Student: How can a binder cover a patch where greasy side chains lie among charged ones, without stranding a charge away from water? The target is a thioesterase domain-containing protein from Streptosporangiales, and the binder is a 69-residue helical miniprotein.

Target: MTDQHMADQHMADQETPERQTPDRHMTDAPAVGDPAAGRPEIKRVRQPEMPSGTVRIVDLPESDREFVRSALRRDTPLHDLLGLEIVEMGDDYAVLSMPVRPEAFNSTGNLHGGAIATLIDVAAGTAAARGSGFEPGRQSLVTADLHVRYLGRPHGDTVFARADLLKAGRQLIVVECRVTDVEERVIASADFSMMIVPLRKPLRPVASAKDTDPDL

Starting binder: SDDEDEREVRKLRKELKRAKKNGDGVIFVVLFLLDFKAKVRGKKDSKRKRRVLRELSQIMNEIRAYIER

Here is the predicted structure of the unmutated complex.
């Protein structure tokens, strides 16, 4: 723990991230030098065929929200175990939620640090997949590092991770994340890096180990 | 143009086939589909718009069947 302290601060404590929203170049900002009002676009290599814009899943019809939930659970049982849901996704950020419930608890009945880290990892991976130039089916996004600061105990029954894309280079993606409760109190902060690498084979074949007709 | 919408539908079908084969990434196909669907719904009503929305509904049904297996 002590040996990691200086390295983590050296890598992770760059600055408090700004909220990034999809926008064109710097706009007419009324504030003096305020990036939030005329926030510069994140420079990134972007997949040419990726759609753009914000998808607020909470604003979708219930059938579409259930559709997203079902797809998220199908791909990764760990997400289902923790009850992770995508709340909102924009061009350069994602918001996910996790219920505060026993499946996410440590032995003292508090949120497990690993559950919070999983929430952060999924939120950051969602933002990176949306905002990077990686080509699904030809490349993989892999986590390179994750540094989490655990800052407080949540109030209420849900926590939210907002992951903001800071850089989407050709190979390196950098994300910052904050975890808040229903009262918007910050319970964790994180710095996160991913790499775009050649497509990785799974550790075991998915489902039936068949890659022909999905209907069999 | 409206031909670009039809191209996007073809890309979604291709990405779905790829995700099923890899056993990975169906969630991203869903997210792109819903984002694209919302953009198409915001356009002026037309026969092309309605056809594209029907195509997207068919893709959604294919994904739903895949998830429920």
């Amino acid at each position: 723990m002590t040996d990691q302290h200086m390295a983590d601060q050296h890598m992770a404590d760059q600055e408090t991230p700004e909220r990034q929203t999809p926008d064109r170049h710097m706009t007419d900002a009324p504030a003096v030098g305020d990036p939030a009002a005329g926030r510069p676009e994140i420079k990134r290599v972007r997949q040419p065929e990726m759609p753009s814009g914000t998808v607020r899943i909470v604003d979708l019809p219930e059938s579409d929200r259930e559709f997203v939930r079902s797809a998220l659970r199908r791909d990764t049982p760990l997400h289902d175990l923790l009850g992770l849901e995508i709340v909102e996704m924009g061009d350069d950020y994602a918001v996910l939620s996790m219920p505060v419930r026993p499946e996410a608890f440590n032995s003292t009945g508090n949120l497990h640090g690993g559950a919070i880290a999983t929430l952060i990892d999924v939120a950051a991976g969602t933002a990176a997949a949306r905002g990077s130039g990686f080509e699904p089916g030809r490349q993989s996004l892999v986590t390179a590092d994750l540094h989490v600061r655990y800052l407080g105990r949540p109030h209420g029954d849900t926590v939210f991770a907002r992951a903001d894309l800071l850089k989407a280079g050709r190979q390196l993606i950098v994300v910052e994340c904050r975890v808040t409760d229903v009262e918007e109190r910050v319970i964790a902060s994180a710095d996160f890096s991913m790499m775009i690498v050649p497509l990785r084979k799974p550790l075991r074949p998915v489902a039936s180990a068949k890659d022909t007709d999905p209907d069999l | 143009s409206d031909d670009e919408d039809e191209r996007e539908v073809r890309k979604l079908r291709k990405e779905l086939k790829r995700a099923k084969k890899n056993g990975d990434g169906v969630i991203f196909v869903v997210l792109f589909l819903l984002d694209f669907k919302a953009k198409v719904r915001g356009k002026k009503d037309s026969k092309r718009k309605r056809r594209v929305l029907r195509e997207l509904s068919q893709i959604m049904n294919e994904i739903r069947a895949y998830i429920e297996r």

Tutor: Every structure and binding effect here is computed, with none measured in a laboratory. Each trial makes swaps in the binder's parent sequence, meaning the best design so far.

Student: Would F to H at position 28, F to M at 32 and L to H at 34 hurt binding?

Tutor: Yes, badly, by prediction. These second-helix residues lie against target A129, M50 and the D64/F67 pair, respectively. The variant finds no reliable pose, perhaps because histidine is too polar to replace them.

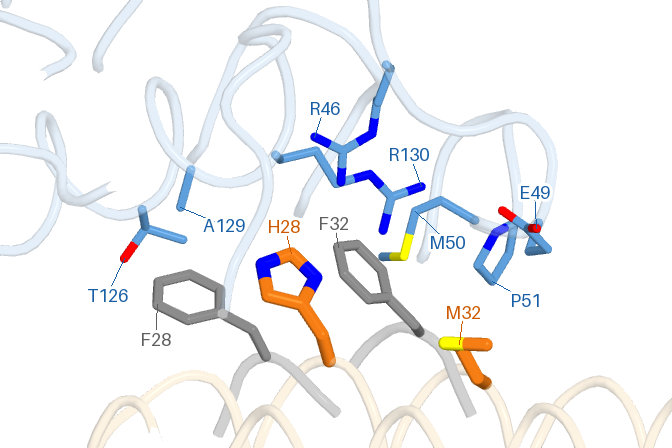
F to H at 28 and F to M at 32 near target M50 and A129, with old side chains gray, new ones orange and target residues blue. Throughout, dashed lines are the polar contacts of just the one model drawn; the text follows the consensus of the predictions, so the two can differ.

Student: What happens to affinity with D to Q at position 35 and R to A at 48?

Tutor: Predicted affinity rises, making this the parent sequence. Binder D35 touches target V55 and pairs with R130. Glutamine trades that salt bridge for a hydrogen bond and, being longer, also bonds to the target's G53 backbone. Position 48 makes no lasting contact, though its contribution can't be excluded.

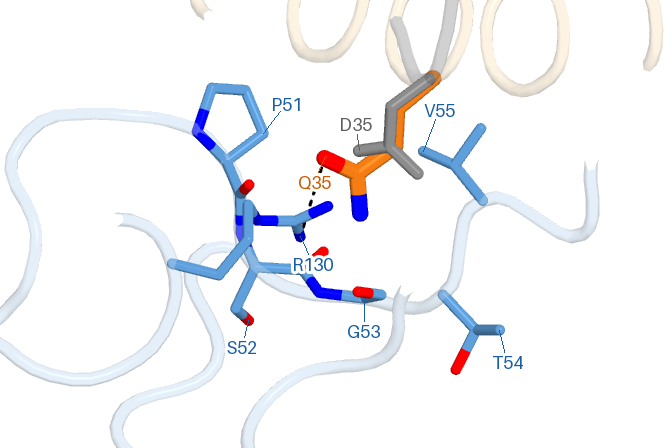
D to Q at 35, beside target G53, V55 and R130.

Student: Is the binder improved by K to R at position 14, R to D at 18 and I to E at 27?

Tutor: It appears so in the model, and all three are kept. On the first helix, D18 replaces a like charge beside target R138 with a salt bridge, although R14 brings another positive charge close. Binder E27 keeps only target A71, giving up L72, D75 and I86. The binder shifts, its E8 pairing with target R130 and its Q35 bonding to D91. Better charge matching plausibly outweighs the lost packing.

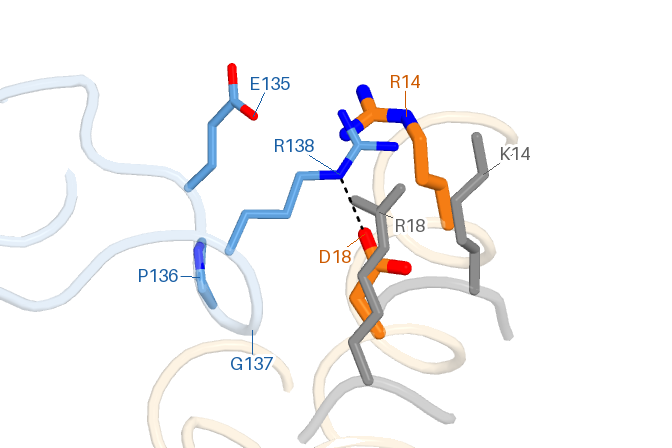
R to D at 18 and K to R at 14, near target G137 and R138.

Student: What do A to E at position 38 and M to K at 60 do to affinity?

Tutor: They raise it, as modelled, and both carry forward. Binder A38 only grazes target V55, whereas glutamate reaches V55 and L60. On the third helix, lysine keeps methionine's contact with target F67 and adds a salt bridge to D64, suiting a spot where ring and acid meet.

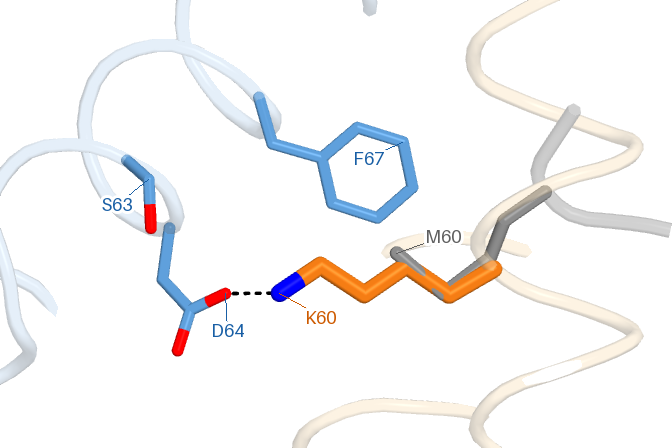
M to K at 60, with target D64 and F67.

Student: Would L to F at position 31 and F to D at 32 hurt?

Tutor: Yes, a large loss is predicted. Binder F31 keeps target I86 and M89 and adds T126 and R130. D32 pairs with target R130 but abandons phenylalanine's packing against A129 and P136, and binder E8 loses its own R130 bridge. The new ion pair may be poor compensation for the lost ring.

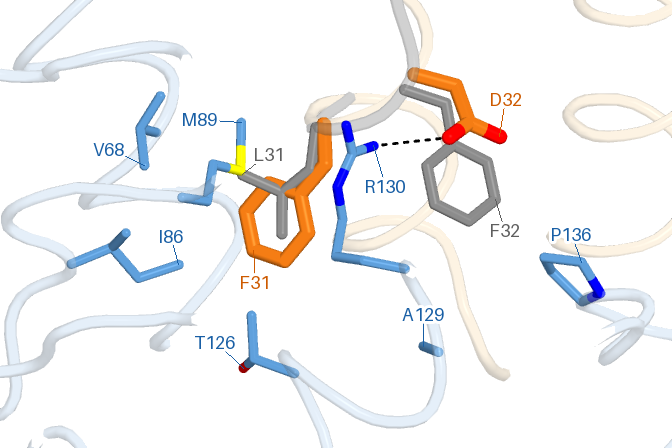
L to F at 31 and F to D at 32, among target I86, M89, A129 and R130.

Student: What happens with F to Y at position 28 and I to L at 67?

Tutor: Predicted affinity holds steady, so the parent sequence stays. Tyrosine meets the same target residues, A129, F134 and P136. Leucine keeps target A71 and R74 and adds F67, S70 and a backbone hydrogen bond, without evident benefit.

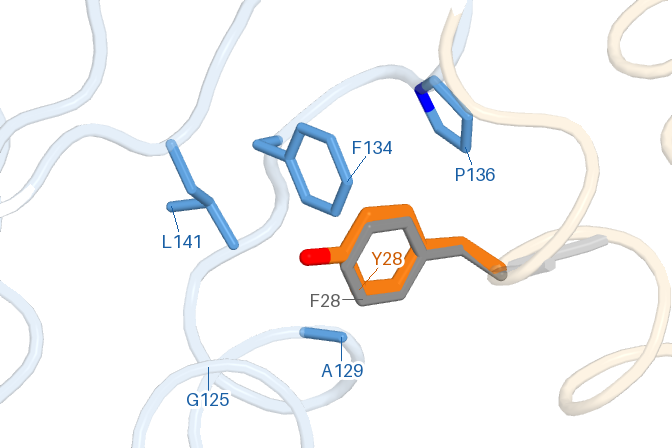
F to Y at 28, against target A129, F134 and P136.

Student: Is the binder improved by L to M at position 31 and E to L at 38?

Tutor: It appears not; modelled binding worsens sharply. Methionine retains target I86 and M89 and adds T126, while L38 keeps V55 but loses L60. The binder moves, breaking its Q35 bond to target D91. Perhaps leucine's branched shape at 31 helps seat the helix.

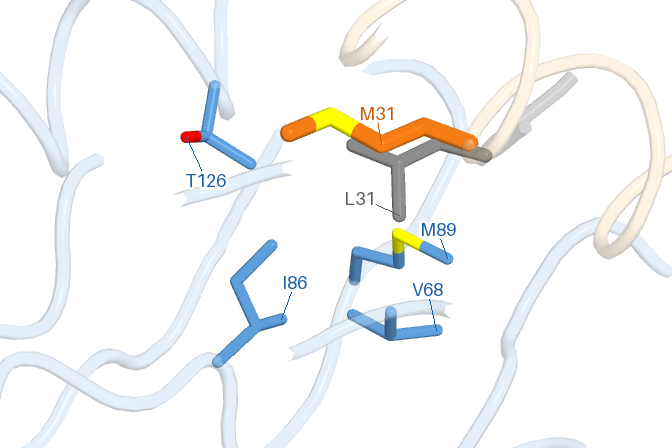
L to M at 31, near target I86, M89 and T126.

Student: What do E to W at position 15, F to L at 28 and R to N at 64 do to affinity?

Tutor: They lower it, by prediction. Binder W15 touches target P136 just as glutamate does, and N64 settles against F67, which arginine only brushes. The smaller L28 keeps target A129 and F134 but loses P136, and binder E8 leaves target R130. Those losses may outweigh a new bridge from binder R14 to target E135.

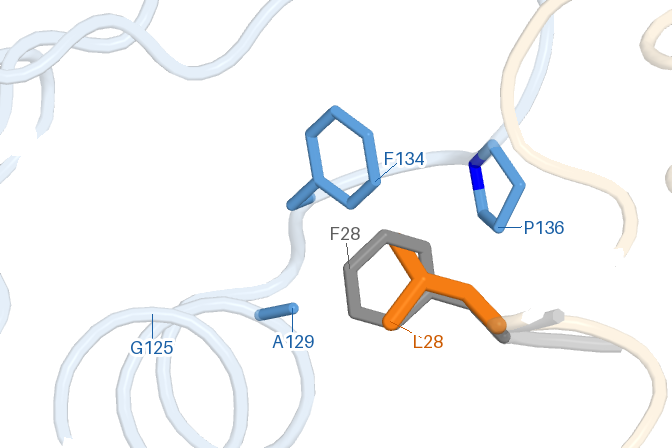
F to L at 28, beside target A129, F134 and P136.

Student: Would E to L at position 8, F to Y at 28 and S to E at 57 hurt?

Tutor: Yes, they're predicted to hurt greatly. Leucine cannot keep the salt bridge to target R130, and in a shifted pose binder Y28 holds only A129. Position 57 stays off the target. Tyrosine was tolerated earlier, so I suspect the lost acid, without proof.

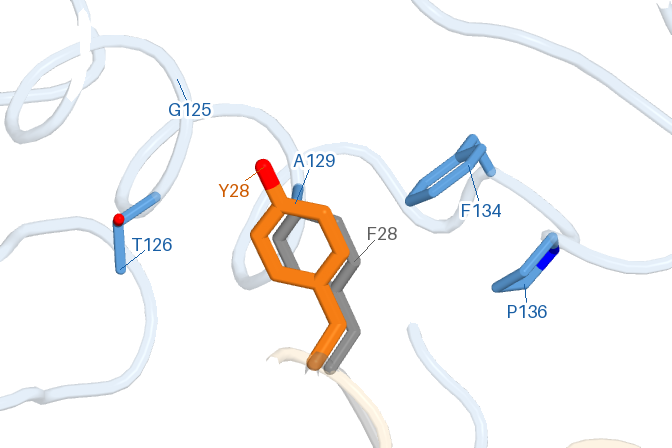
F to Y at 28, near target A129, F134 and P136.

Student: What happens with F to Y at position 28 and R to K at 64?

Tutor: Predicted affinity falls steeply. The pose moves, binder Y28 trades target P136 for L141, and K64 leans on target F67. These contacts don't explain so large a drop.

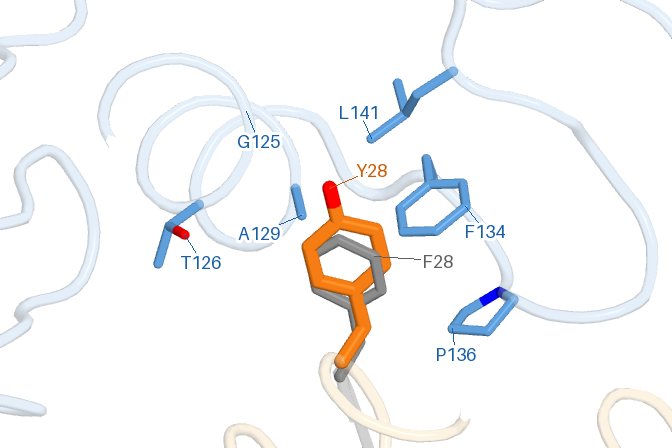
F to Y at 28, with target F134, P136 and L141.

Student: Is the binder improved by E to R at position 27 and I to W at 67?

Tutor: It appears not; the prediction hardly changes, and neither is kept. Binder R27 adds target L72 to A71, and W67 spreads onto F67 and S70. Meanwhile binder Q35 loses its bond to target R130. Gains and losses may cancel, or these positions may simply be permissive.

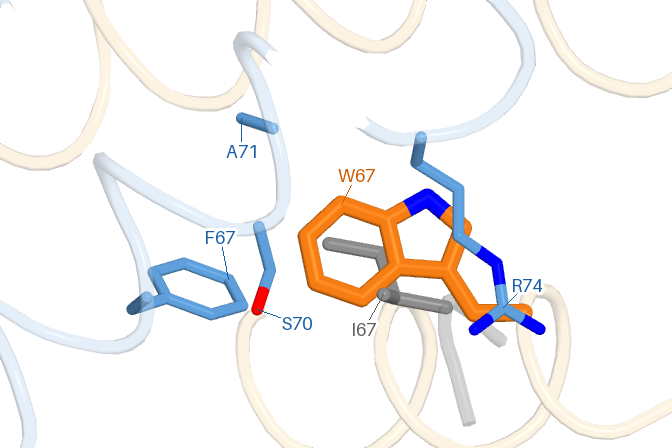
I to W at 67, along target F67, S70, A71 and R74.

Student: What do N to L at position 22 and Q to S at 35 do to affinity?

Tutor: They lower the predicted affinity greatly. Leucine still touches target L199 but cannot make asparagine's hydrogen bond to the G137 backbone. The short serine keeps target R130 while losing G53, V55 and D91, and the binder shifts. Both amides probably help fix its position.

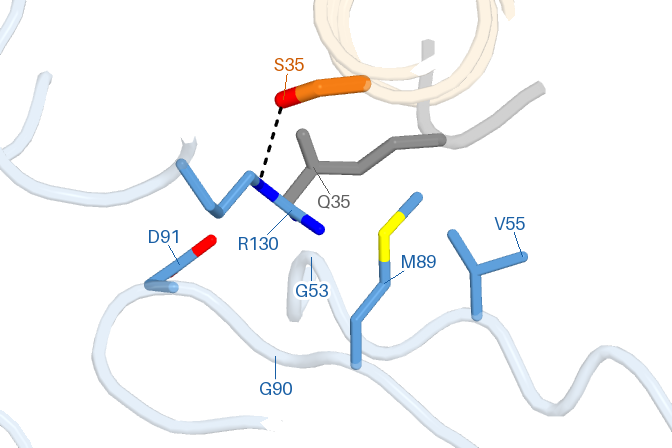
Q to S at 35, among target G53, V55, D91 and R130.

Student: Would E to W at position 27, V to W at 29 and L to D at 31 hurt?

Tutor: Yes, severely, in the model, which finds no dependable pose. In the parent sequence, these positions meet target A71, the edge of P136, and I86 with M89, respectively. Burying aspartate against that last greasy pair is likely costly, and two tryptophans may crowd the helix.

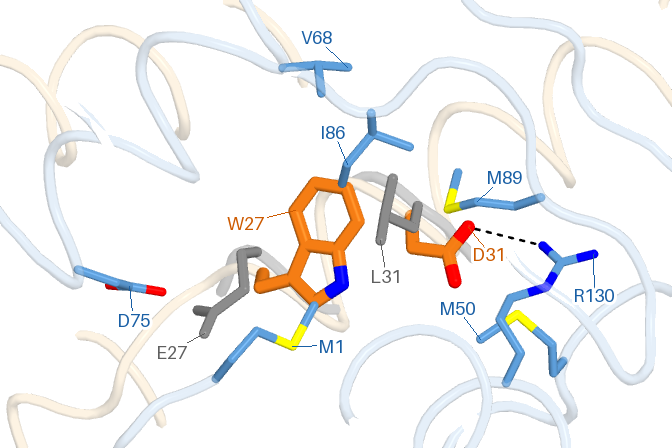
L to D at 31 and E to W at 27, near target D75, I86 and M89.

Student: What happens with L to T at position 16, E to Q at 38 and R to K at 64?

Tutor: Predicted affinity rises, giving a new parent sequence. Position 16 has no lasting target contact. Binder Q38 keeps target V55 but loses L60, K64 rests on F67, and V29 now packs against P136. A neutral amide may suit V55 better than an acid. K64 also appeared in a much poorer variant, so no single swap earns the credit.

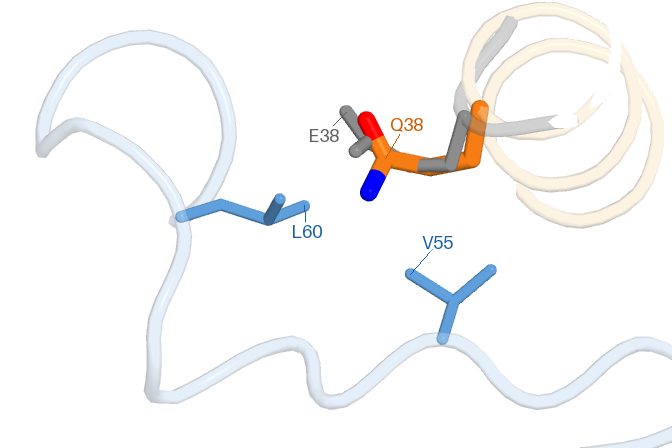
E to Q at 38, beside target V55 and L60.

Student: Is the binder improved by E to N at position 8, E to K at 15 and D to Q at 18?

Tutor: It appears not; computed binding worsens greatly. Binder positions 8 and 18 lose their bridges to target R130 and R138, while K15 leaves P136 to pair with E49 in a shifted pose. The first helix seems to need acids facing those arginines.

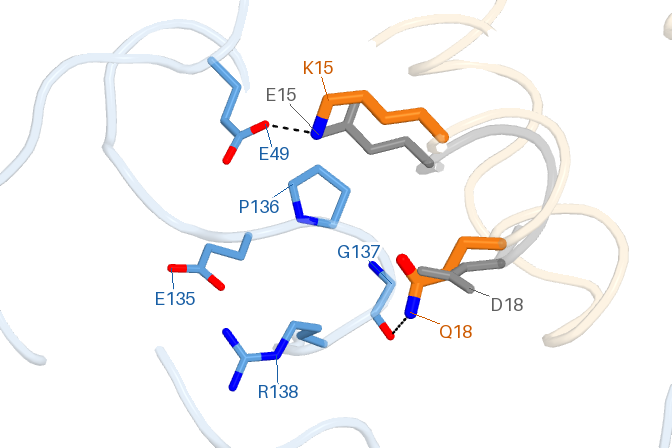
D to Q at 18 and E to K at 15, near target E49, P136 and R138.

Student: What do V to K at position 30 and K to A at 37 do to affinity?

Tutor: They lower it drastically, by prediction, leaving no credible pose. Binder V30 nestles among target F67, V68 and A71, where lysine would presumably bury a charge. Alanine also cannot replace K37's salt bridge to target D64.

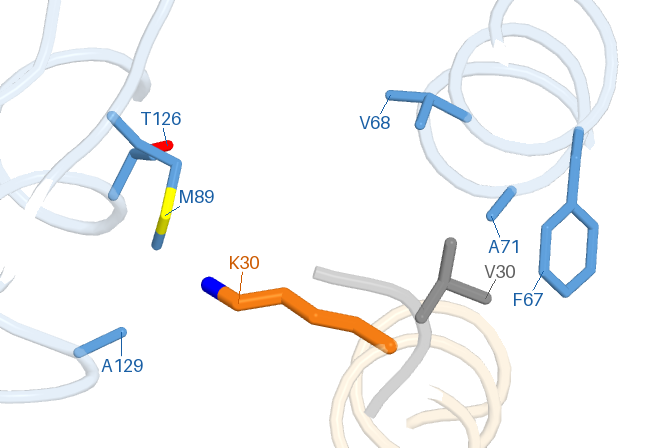
V to K at 30, overlaid on the parent sequence's pose, near target F67, V68 and A71.

Student: Which design comes out best?

Tutor: The one that gains T16, Q38 and K64, while retaining R14, D18, E27, Q35, A48 and K60 from earlier swaps. It is predicted to bind far better than the start, with a confidently modelled interface.

Final binder: SDDEDEREVRKLRRETKDAKKNGDGVEFVVLFLLQFKQKVRGKKDSKAKRRVLRELSQIKNEIKAYIER

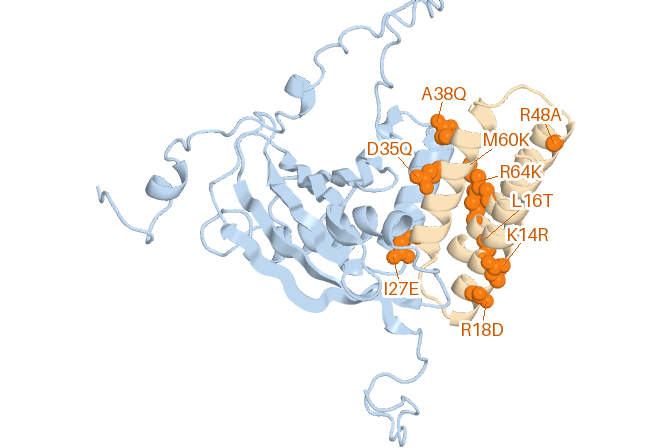
The final complex, with the target pale blue, the binder pale orange and side chains that differ from the start as orange spheres.

Student: So what does this target want?

Tutor: Swaps came in groups, so individual roles are inferred. The predictions favor a hydrophobic second helix: binder V30 against target F67, V68 and A71, L31 against I86 and M89, and phenylalanines at 28 and 32 over A129 and P136.

Around that core, they favor acids at binder positions 8 and 18 for target R130 and R138, and lysines at 37 and 60 for target D64. Amides suit binder positions 22 and 35, bonding to the target backbone at G137 and G53. Positions 27 and 67 look more forgiving.

They disfavor charges at binder positions 30 to 32, shortening Q35 and removing the first helix's acids. Extra bulk or an added contact is no assurance of better predicted binding.